# Side-chain replacements in a minibinder against *Naegleria* peptidyl-tRNA hydrolase

The target was peptidyl-tRNA hydrolase from *Naegleria*.

Target sequence: MSENQSTSEPQLPPQANATIDTIVQYIVIRRDLMQPPYSYAIGSIVSQGSHASVSIISESLLIDKDPITLNYVDANAIHQMHTIVLECPSEKQLLSLRDDLDKNQMKYKLWVEQPENIPTSIALKPYPRSLVAKFVKKFKLFK

Starting binder sequence: SDDDYTLDQVIAFLQYLIALYKKEYGEQVQLLAYALQYIQLKAERGEPLSIREALGIIKYSLGEMGIKVENIREEFEAFLKRLAAQ

The two are predicted to dock like this:
């Protein structure tokens, strides 16, 4: 009997139409970090998002064994990652997002930059866009 | 004890769970669908994935849907018992 998996037929057809919902990783970074008194350079902004992203991906893979993240980083998928970087105005909006994500049991990392102890960014784990877009709709792309 | 089972049996169980929850949970059932995709990929490639690990992945995905399962192994074994009775 073939490669096995003949038992999938009575179920819904998960793969035939799976292309309609993209797995994305959203990263939200505070825009006000670029202004006084913080005055972060662009490279520092990129570093904040990178810290948050690596942290949540590592936690999702090493601790949670999250199947969405496992698929996202599979060797055949690494060239097709969708990362969307959004801005929020200040710490207040960043922490409000954190609270919304906590209330809905979403998985994310809030990055707190040391030694200054400044919350700078949130990276969600990879999710199908339809399950996550509602939390970040109000934020614009970080330009 | 995990040696008594196969990934094909876990896949059948997961397909059953997807069907069971599709109506009530709508789009969230995608969380189980990605678990299925991953486990199927491991089986197709002949890559190691223990029964304990596979059931743990299913339990985690159910938890993301807000479905708490006290003992995922017992649910799996009950499913297999029903299937064998047919």
């Amino acid at each position: 009997m073939s490669e096995n998996q003949s038992t999938s037929e009575p179920q819904l057809p998960p793969q035939a139409n799976a292309t309609i919902d993209t797995i994305v990783q959203y990263i939200v970074i505070r825009r006000d970090l670029m202004q006084p008194p913080y005055s972060y350079a662009i490279g520092s902004i990129v570093s904040q998002g990178s810290h948050a992203s690596v942290s949540i991906i590592s936690e999702s893979l090493l601790i949670d064994k999250d199947p969405i993240t496992l698929n996202y980083v599979d060797a055949n998928a690494i060239h097709q990652m969708h990362t969307i970087v959004l801005e929020c105005p200040s710490e207040k909006q960043l922490l409000s997002l954190r609270d919304d994500l906590d209330k809905n049991q979403m998985k994310y990392k809030l990055w707190v930059e040391q030694p200054e102890n400044i919350p700078t960014s949130i990276a969600l784990k990879p999710y199908p866009r339809s399950l996550v877009a509602k939390f970040v709709k109000k934020f614009k792309l970080f330009k | 004890s995990d040696d008594d089972y196969t990934l094909d049996q876990v896949i059948a169980f997961l397909q059953y769970l997807i069907a069971l929850y599709k109506k009530e949970y709508g789009e969230q059932v995608q969380l189980l669908a990605y678990a299925l995709q991953y486990i199927q990929l491991k089986a197709e490639r002949g890559e190691p994935l223990s029964i304990r690990e596979a059931l743990g992945i299913i339990k985690y995905s159910l938890g993301e849907m807000g479905i708490k399962v006290e003992n995922i192994r017992e649910e799996f074994e009950a499913f297999l018992k029903r299937l064998a009775a047919q």

All structures and binding outcomes described here were predicted, and none rested on an experimental measurement.

## Helix 1 and the contacts around target P67 and I68

Round 1 introduced A19I in binder helix 1, where the alanine had no persistent target contact. The replacement was predicted to be deleterious and was dropped. The complex could not be modelled reliably, so no contacts explained the loss.

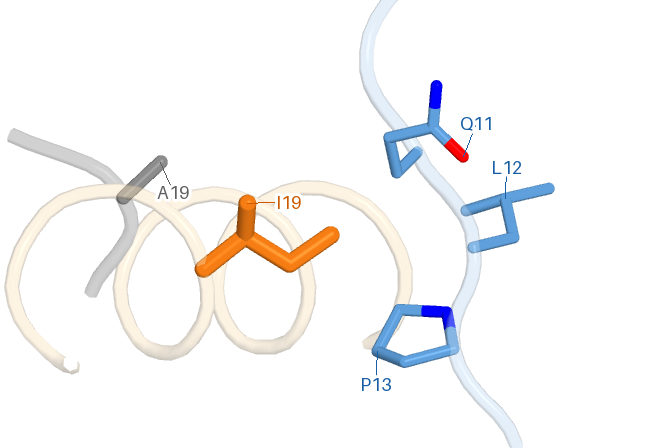
Binder A19I near target Q11, L12 and P13, with the old side chain gray, the new one orange and target residues blue. Each close-up shows one of several predicted models, with close polar atoms joined by dashes; a bond that most other predictions lack is treated as absent in the text.

Round 2 made I57L in helix 3, where the isoleucine lay against target P67. The variant came out far ahead in the prediction and became the best design so far. The leucine reached target K65 as well as P67, the binder shifted, and its Q30 gained contacts with target T19, I20 and the D21 backbone. Moving the side-chain branch outward probably let the binder seat better.

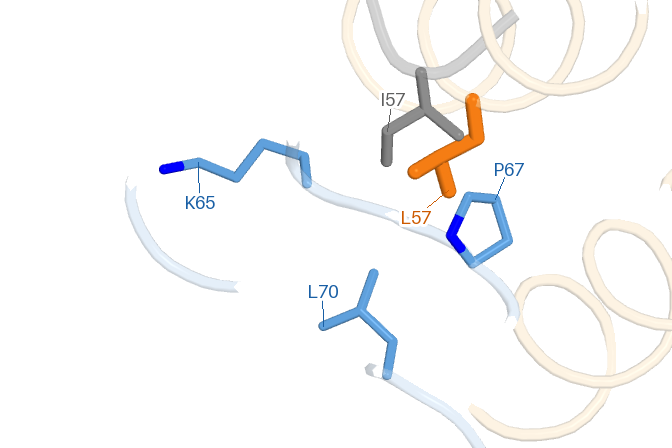
Binder I57L beside target K65, P67 and L70.

Round 3 combined Q28V+L31Y+Q37N+R45K in helix 2. Binder Q28 had grazed target L131, L31 had rested on target I68 and L131, Q37 had hydrogen-bonded to target N71, and R45 had formed a salt bridge with target D74. The set ranked far worse and was discarded. Binder V28 and N37 kept their predecessors' contacts and Y31 added target Y127, but K45 lost the bridge and only brushed target N76. That loss may have contributed, although the round isolated no single replacement.

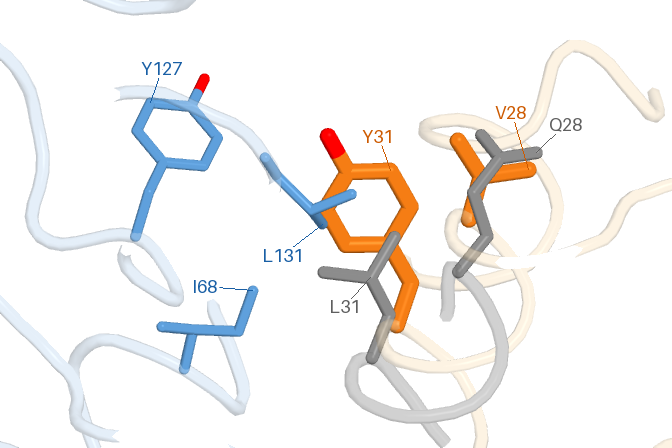
Binder Q28V+L31Y with target I68, Y127 and L131.

In round 4, Q15K replaced a helix 1 glutamine that then had no lasting target contact. It was predicted to be neutral and was not kept. The lysine found no partner either, and binder Q30 lost its recently gained contacts at no evident cost.

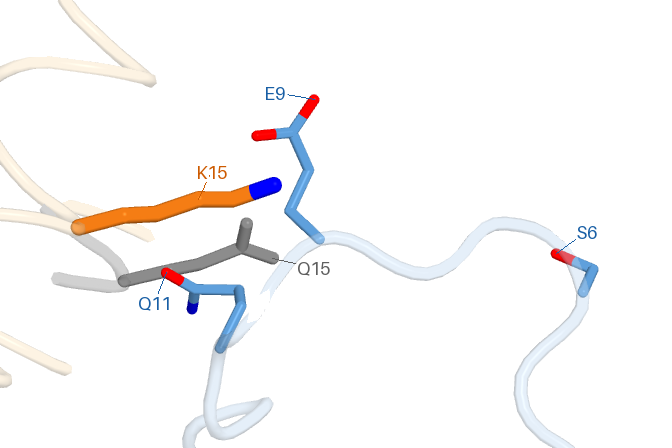
Binder Q15K near target S6, E9 and Q11.

Round 5 tested Y60H in helix 3, where the tyrosine covered target D64, D66 and P67. This was predicted to destabilize the complex greatly and was rejected. The histidine kept those neighbours and hydrogen-bonded to target D66, but the binder moved and its Q30 left target T19 and I20. The larger ring probably supplied a fit that the new bond could not replace.

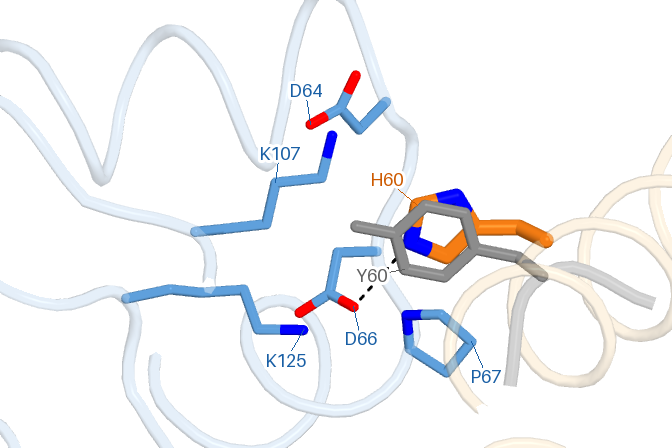
Binder Y60H among target D64, D66, P67, K107 and K125.

## Helix 2 and the neighbouring helix 1

Round 6 placed A33T in helix 2, where the alanine touched target I20. It ranked about level with the best design so far, which was retained. The threonine met target T19 instead, and the binder shifted, loosening its Q30 from that loop. The site appeared to tolerate some rearrangement.

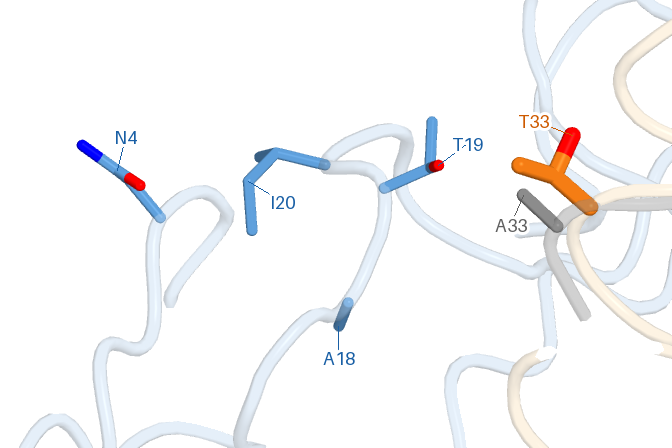
Binder A33T beside target A18, T19 and I20.

Round 7 made L41S at a helix 2 leucine that only skimmed target N71, D74 and N76. The variant scored far below the best design so far and was dropped. The serine held no regular target contact, and binder Q30 lost its packing with target T19 and I20. Leucine may have supported the helix or sheltered nearby polar interactions, roles for which serine is poorly suited.

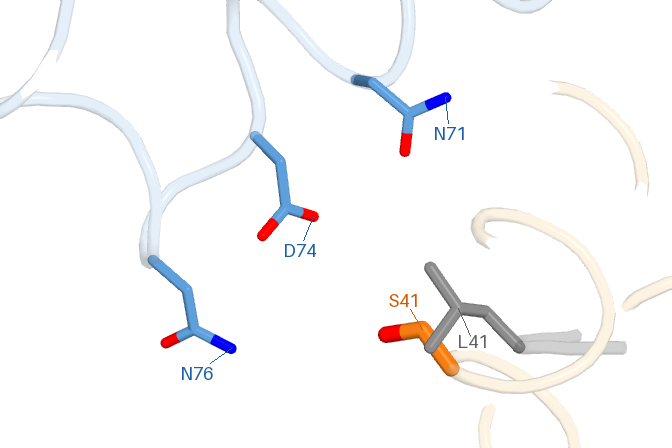
Binder L41S with target N71, D74 and N76.

Round 8 introduced A19L at the helix 1 alanine that lacked a stable target partner. It came out far behind in the prediction and was rejected. As with isoleucine, no dependable binding geometry emerged. Both results suggested that bulky aliphatic groups fitted poorly here, though the mechanism remained unknown.

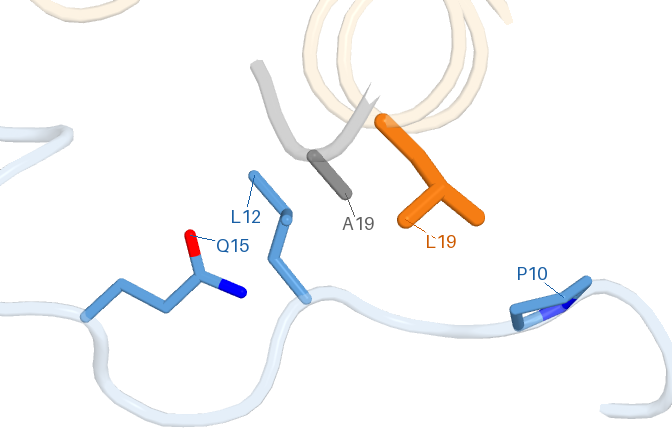
Binder A19L near target P10, L12 and Q15.

In round 9, A33H replaced the alanine adjoining target I20. The predicted effect was neutral, and alanine stayed. The histidine preserved that contact, while binder Q30 lost target I20 and binder E27 lost a hydrogen bond to target S130. This position seemed to accept larger groups without profiting from them.

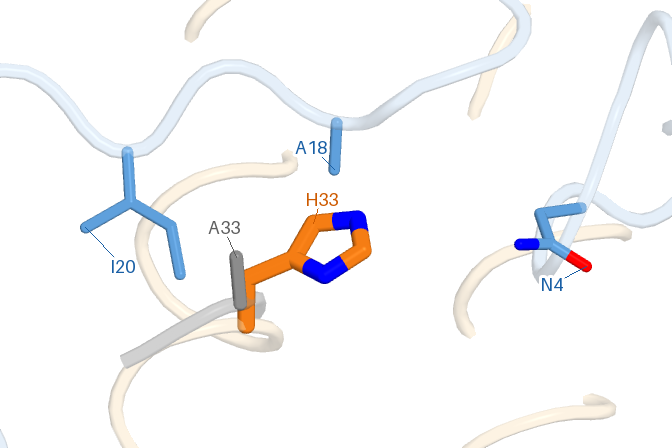
Binder A33H with target N4, A18 and I20.

Round 10 tested Y38Q in helix 2, where the tyrosine leaned on target L70. The design ranked worse and was set aside. The glutamine touched target L70 and N71, and the binder shifted, bringing its Y34 onto target P67. A flexible polar chain was probably a poorer partner for leucine than a broad aromatic face.

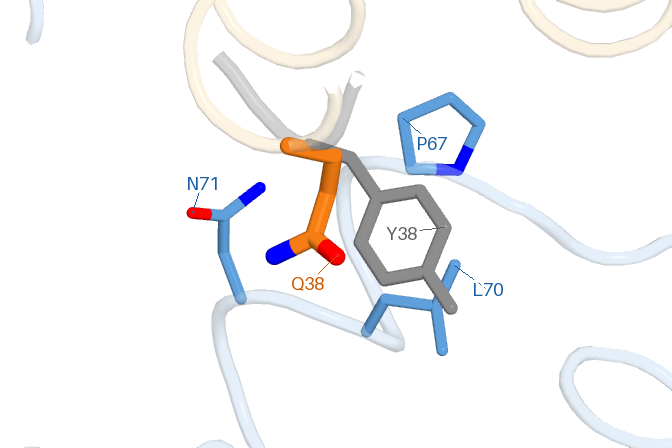
Binder Y38Q beside target P67, L70 and N71.

Round 11 made L31Y alone, at the leucine lying on target I68 and L131. It was predicted to stabilize the complex greatly and joined I57L in the best design so far. The tyrosine kept those contacts and extended to target Y127, apparently filling the hydrophobic patch more completely. The loss in round 3 therefore probably arose from the accompanying replacements or from the combination.

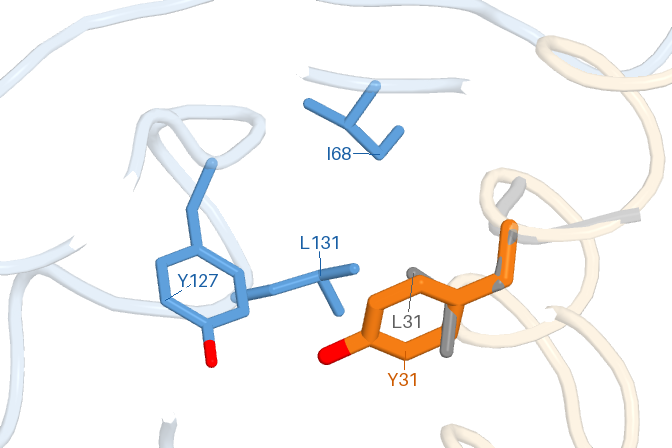
Binder L31Y against target I68, Y127 and L131.

## The periphery and centre of the binding face

Round 12 introduced Q15I, where the binder glutamine now lightly contacted target Q15 and A16. The replacement was predicted to be deleterious and was not adopted. The isoleucine made no sustained contact, and the binder shifted. Since lysine had been tolerated, the site may have preferred a polar, unbranched side chain.

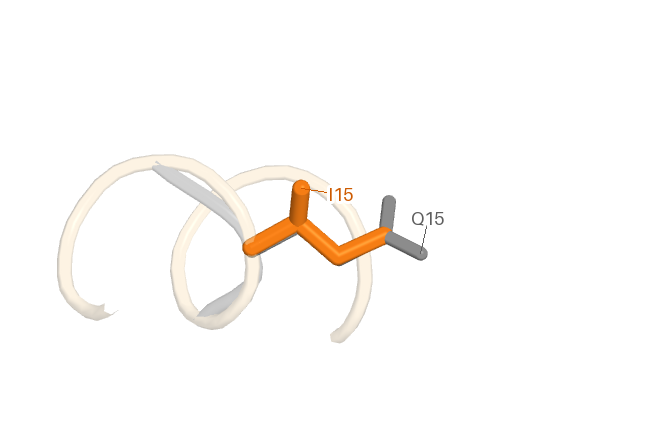
Binder Q15I, with the old binder superimposed on the new pose and no target residue near enough to draw.

Round 13 made L7I at a helix 1 position with no regular target contact. It scored about the same as the best design so far, and leucine remained. The isoleucine also stayed clear of the target, consistent with a conservative exchange outside the interface.

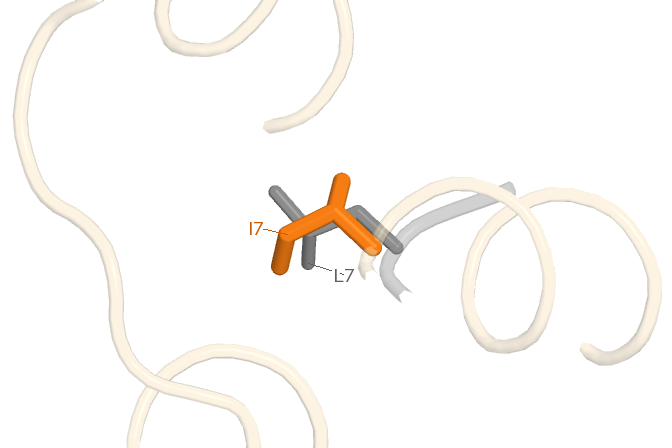
Binder L7I, with no target residue near enough to draw.

Round 14 combined K22E+Q28K+Y34A+K59R across helices 1 to 3. Binder K22 and Q28 had grazed target A18 and L131, respectively, and binder K59 had no steady partner. Binder Y34 had contacted target I20, I23, I68, N71 and P128 and hydrogen-bonded to the target D21 backbone. The set was predicted to be beneficial and became the best design so far.

Binder A34 sat against target P67 and I68 and preserved a backbone hydrogen bond to target N71. Binder E22 brushed target A16, while binder K28 and R59 behaved like their predecessors. Binder Q37 gained target I20, and binder E27 exchanged its bond to target S130 for packing against L131. A smaller residue 34 may have let helix 2 settle more closely, but no replacement could be credited individually.

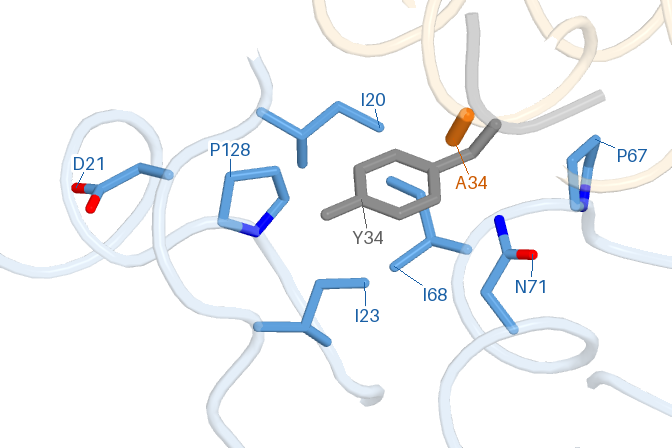
Binder Y34A among target I20, D21, I23, P67, I68, N71 and P128.

## The target surface from L131 to L70 and D74

Round 15 introduced E27K+Y31N+R45D+L83A. Binder E27 had touched target L131, and binder Y31 had covered target I68, Y127 and L131. Binder R45 had bonded to target D74 and N76, and L83 in helix 4 had met target Q11. The combination ranked far worse and was discarded.

Binder K27 moved to target S130, binder N31 scarcely reached target I68 and L131, and binder D45 and A83 disengaged. Lost hydrophobic coverage and an acid placed near target D74 were plausible but inseparable causes. New bonds from binder Y60 and E64 to target K107 did not compensate.

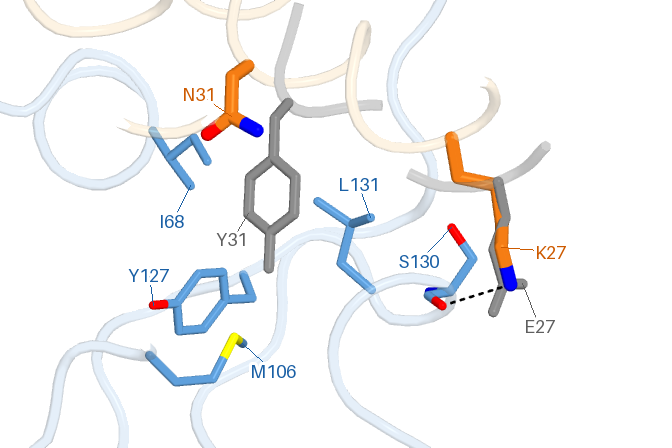
Binder E27K+Y31N with target I68, M106, Y127, S130 and L131.

In round 16, Y38F removed the hydroxyl from the ring resting on target L70. The replacement was predicted to be neutral, and tyrosine was kept. Phenylalanine maintained the contact, which, together with the Y38Q result, suggested that the ring mattered more than its hydroxyl.

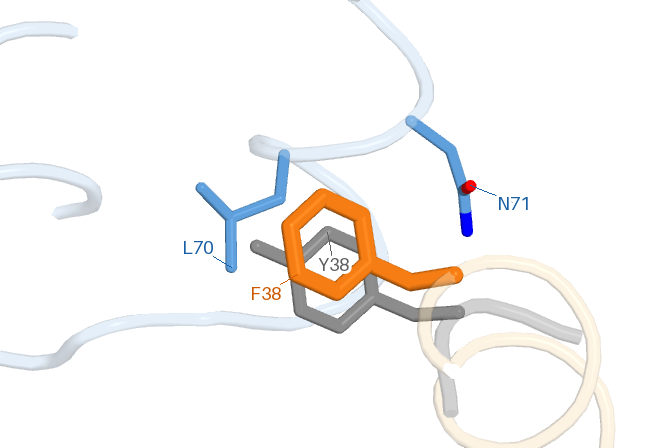
Binder Y38F beside target L70 and N71.

Round 17 combined A12G+A35F+L57F+L83I. Binder A12 had skimmed target L12, A35 had touched target P67, L57 had lain on target K65 and P67, and L83 had met target Q11. The variant came out far behind in the prediction and was dropped. Both phenylalanines kept the old contacts, and binder F57 added target L70, but binder G12 and I83 lost theirs. Binder A33 and A34 also parted from target I20 and P67, respectively. Crowding around the proline was one possible cause, though none was isolated.

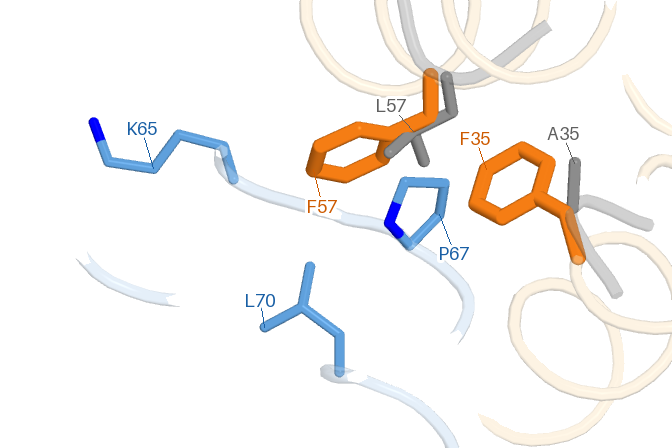
Binder A35F+L57F around target K65, P67 and L70.

Round 18 made A12N at the helix 1 alanine in marginal contact with target L12. The design ranked about the same and was not carried forward. The asparagine touched that leucine just as lightly, suggesting that this contact contributed little.

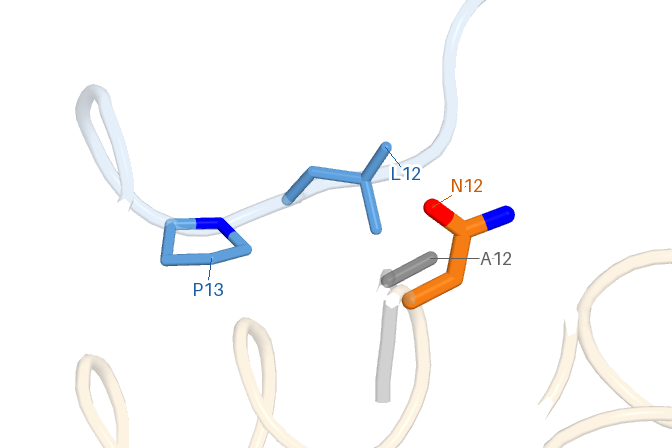
Binder A12N near target L12 and P13.

Round 19 tested R45Y, where the arginine formed a salt bridge with target D74 and a hydrogen bond with target N76. It was predicted to destabilize the complex and was rejected. The tyrosine merely rested against target N76, while target D74 gained packing from binder L41 and a salt bridge from binder K42. These substitutes apparently did not match the charged, hydrogen-bonding arginine.

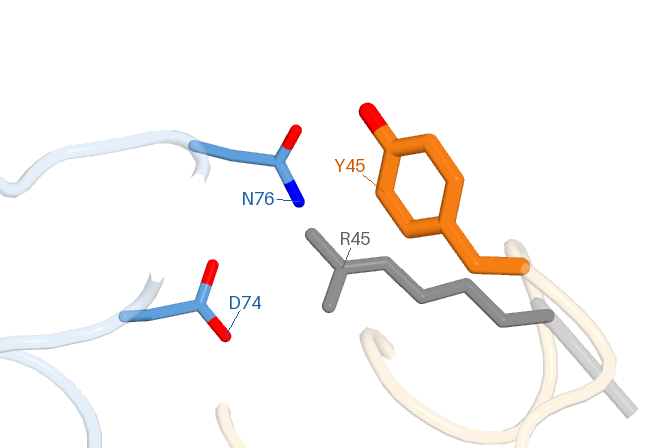
Binder R45Y with target D74 and N76.

## The interface as a whole

The best design overall, from round 14, carried K22E+Q28K+L31Y+Y34A+I57L+K59R. It ranked far better than the starting binder, and its interface was predicted with confidence.

Final binder sequence: SDDDYTLDQVIAFLQYLIALYEKEYGEKVQYLAAALQYIQLKAERGEPLSIREALGLIRYSLGEMGIKVENIREEFEAFLKRLAAQ

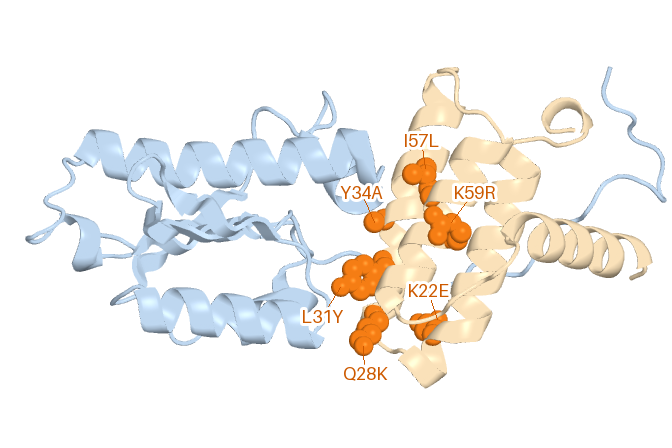
The final complex, with the target pale blue, the binder pale orange and side chains differing from the start shown as orange spheres.

The predictions favored an interface carried by binder helices 2 and 3. The clearest gains came from tyrosine at binder position 31, spanning target I68, Y127 and L131, and leucine at 57, against target K65 and P67. They also favored an aromatic ring at binder position 38 over target L70, tyrosine at 60 over target D64, D66 and P67, leucine at 41, and arginine at 45 facing target D74 and N76. Binder Q30 supplied modelled hydrogen bonds to target D21 and S130, as did binder Q37 to target N71. Alanines at binder positions 34 and 35 fitted against target P67, although neither position was tested alone.

The predictions disfavored bulky aliphatic residues at binder position 19, isoleucine at 15, smaller polar residues at 38, 41 and 60, and loss of the arginine at 45. Added contacts alone did not ensure better predicted binding, which appeared to depend on matching the shape and charge of each side chain to its patch of the target.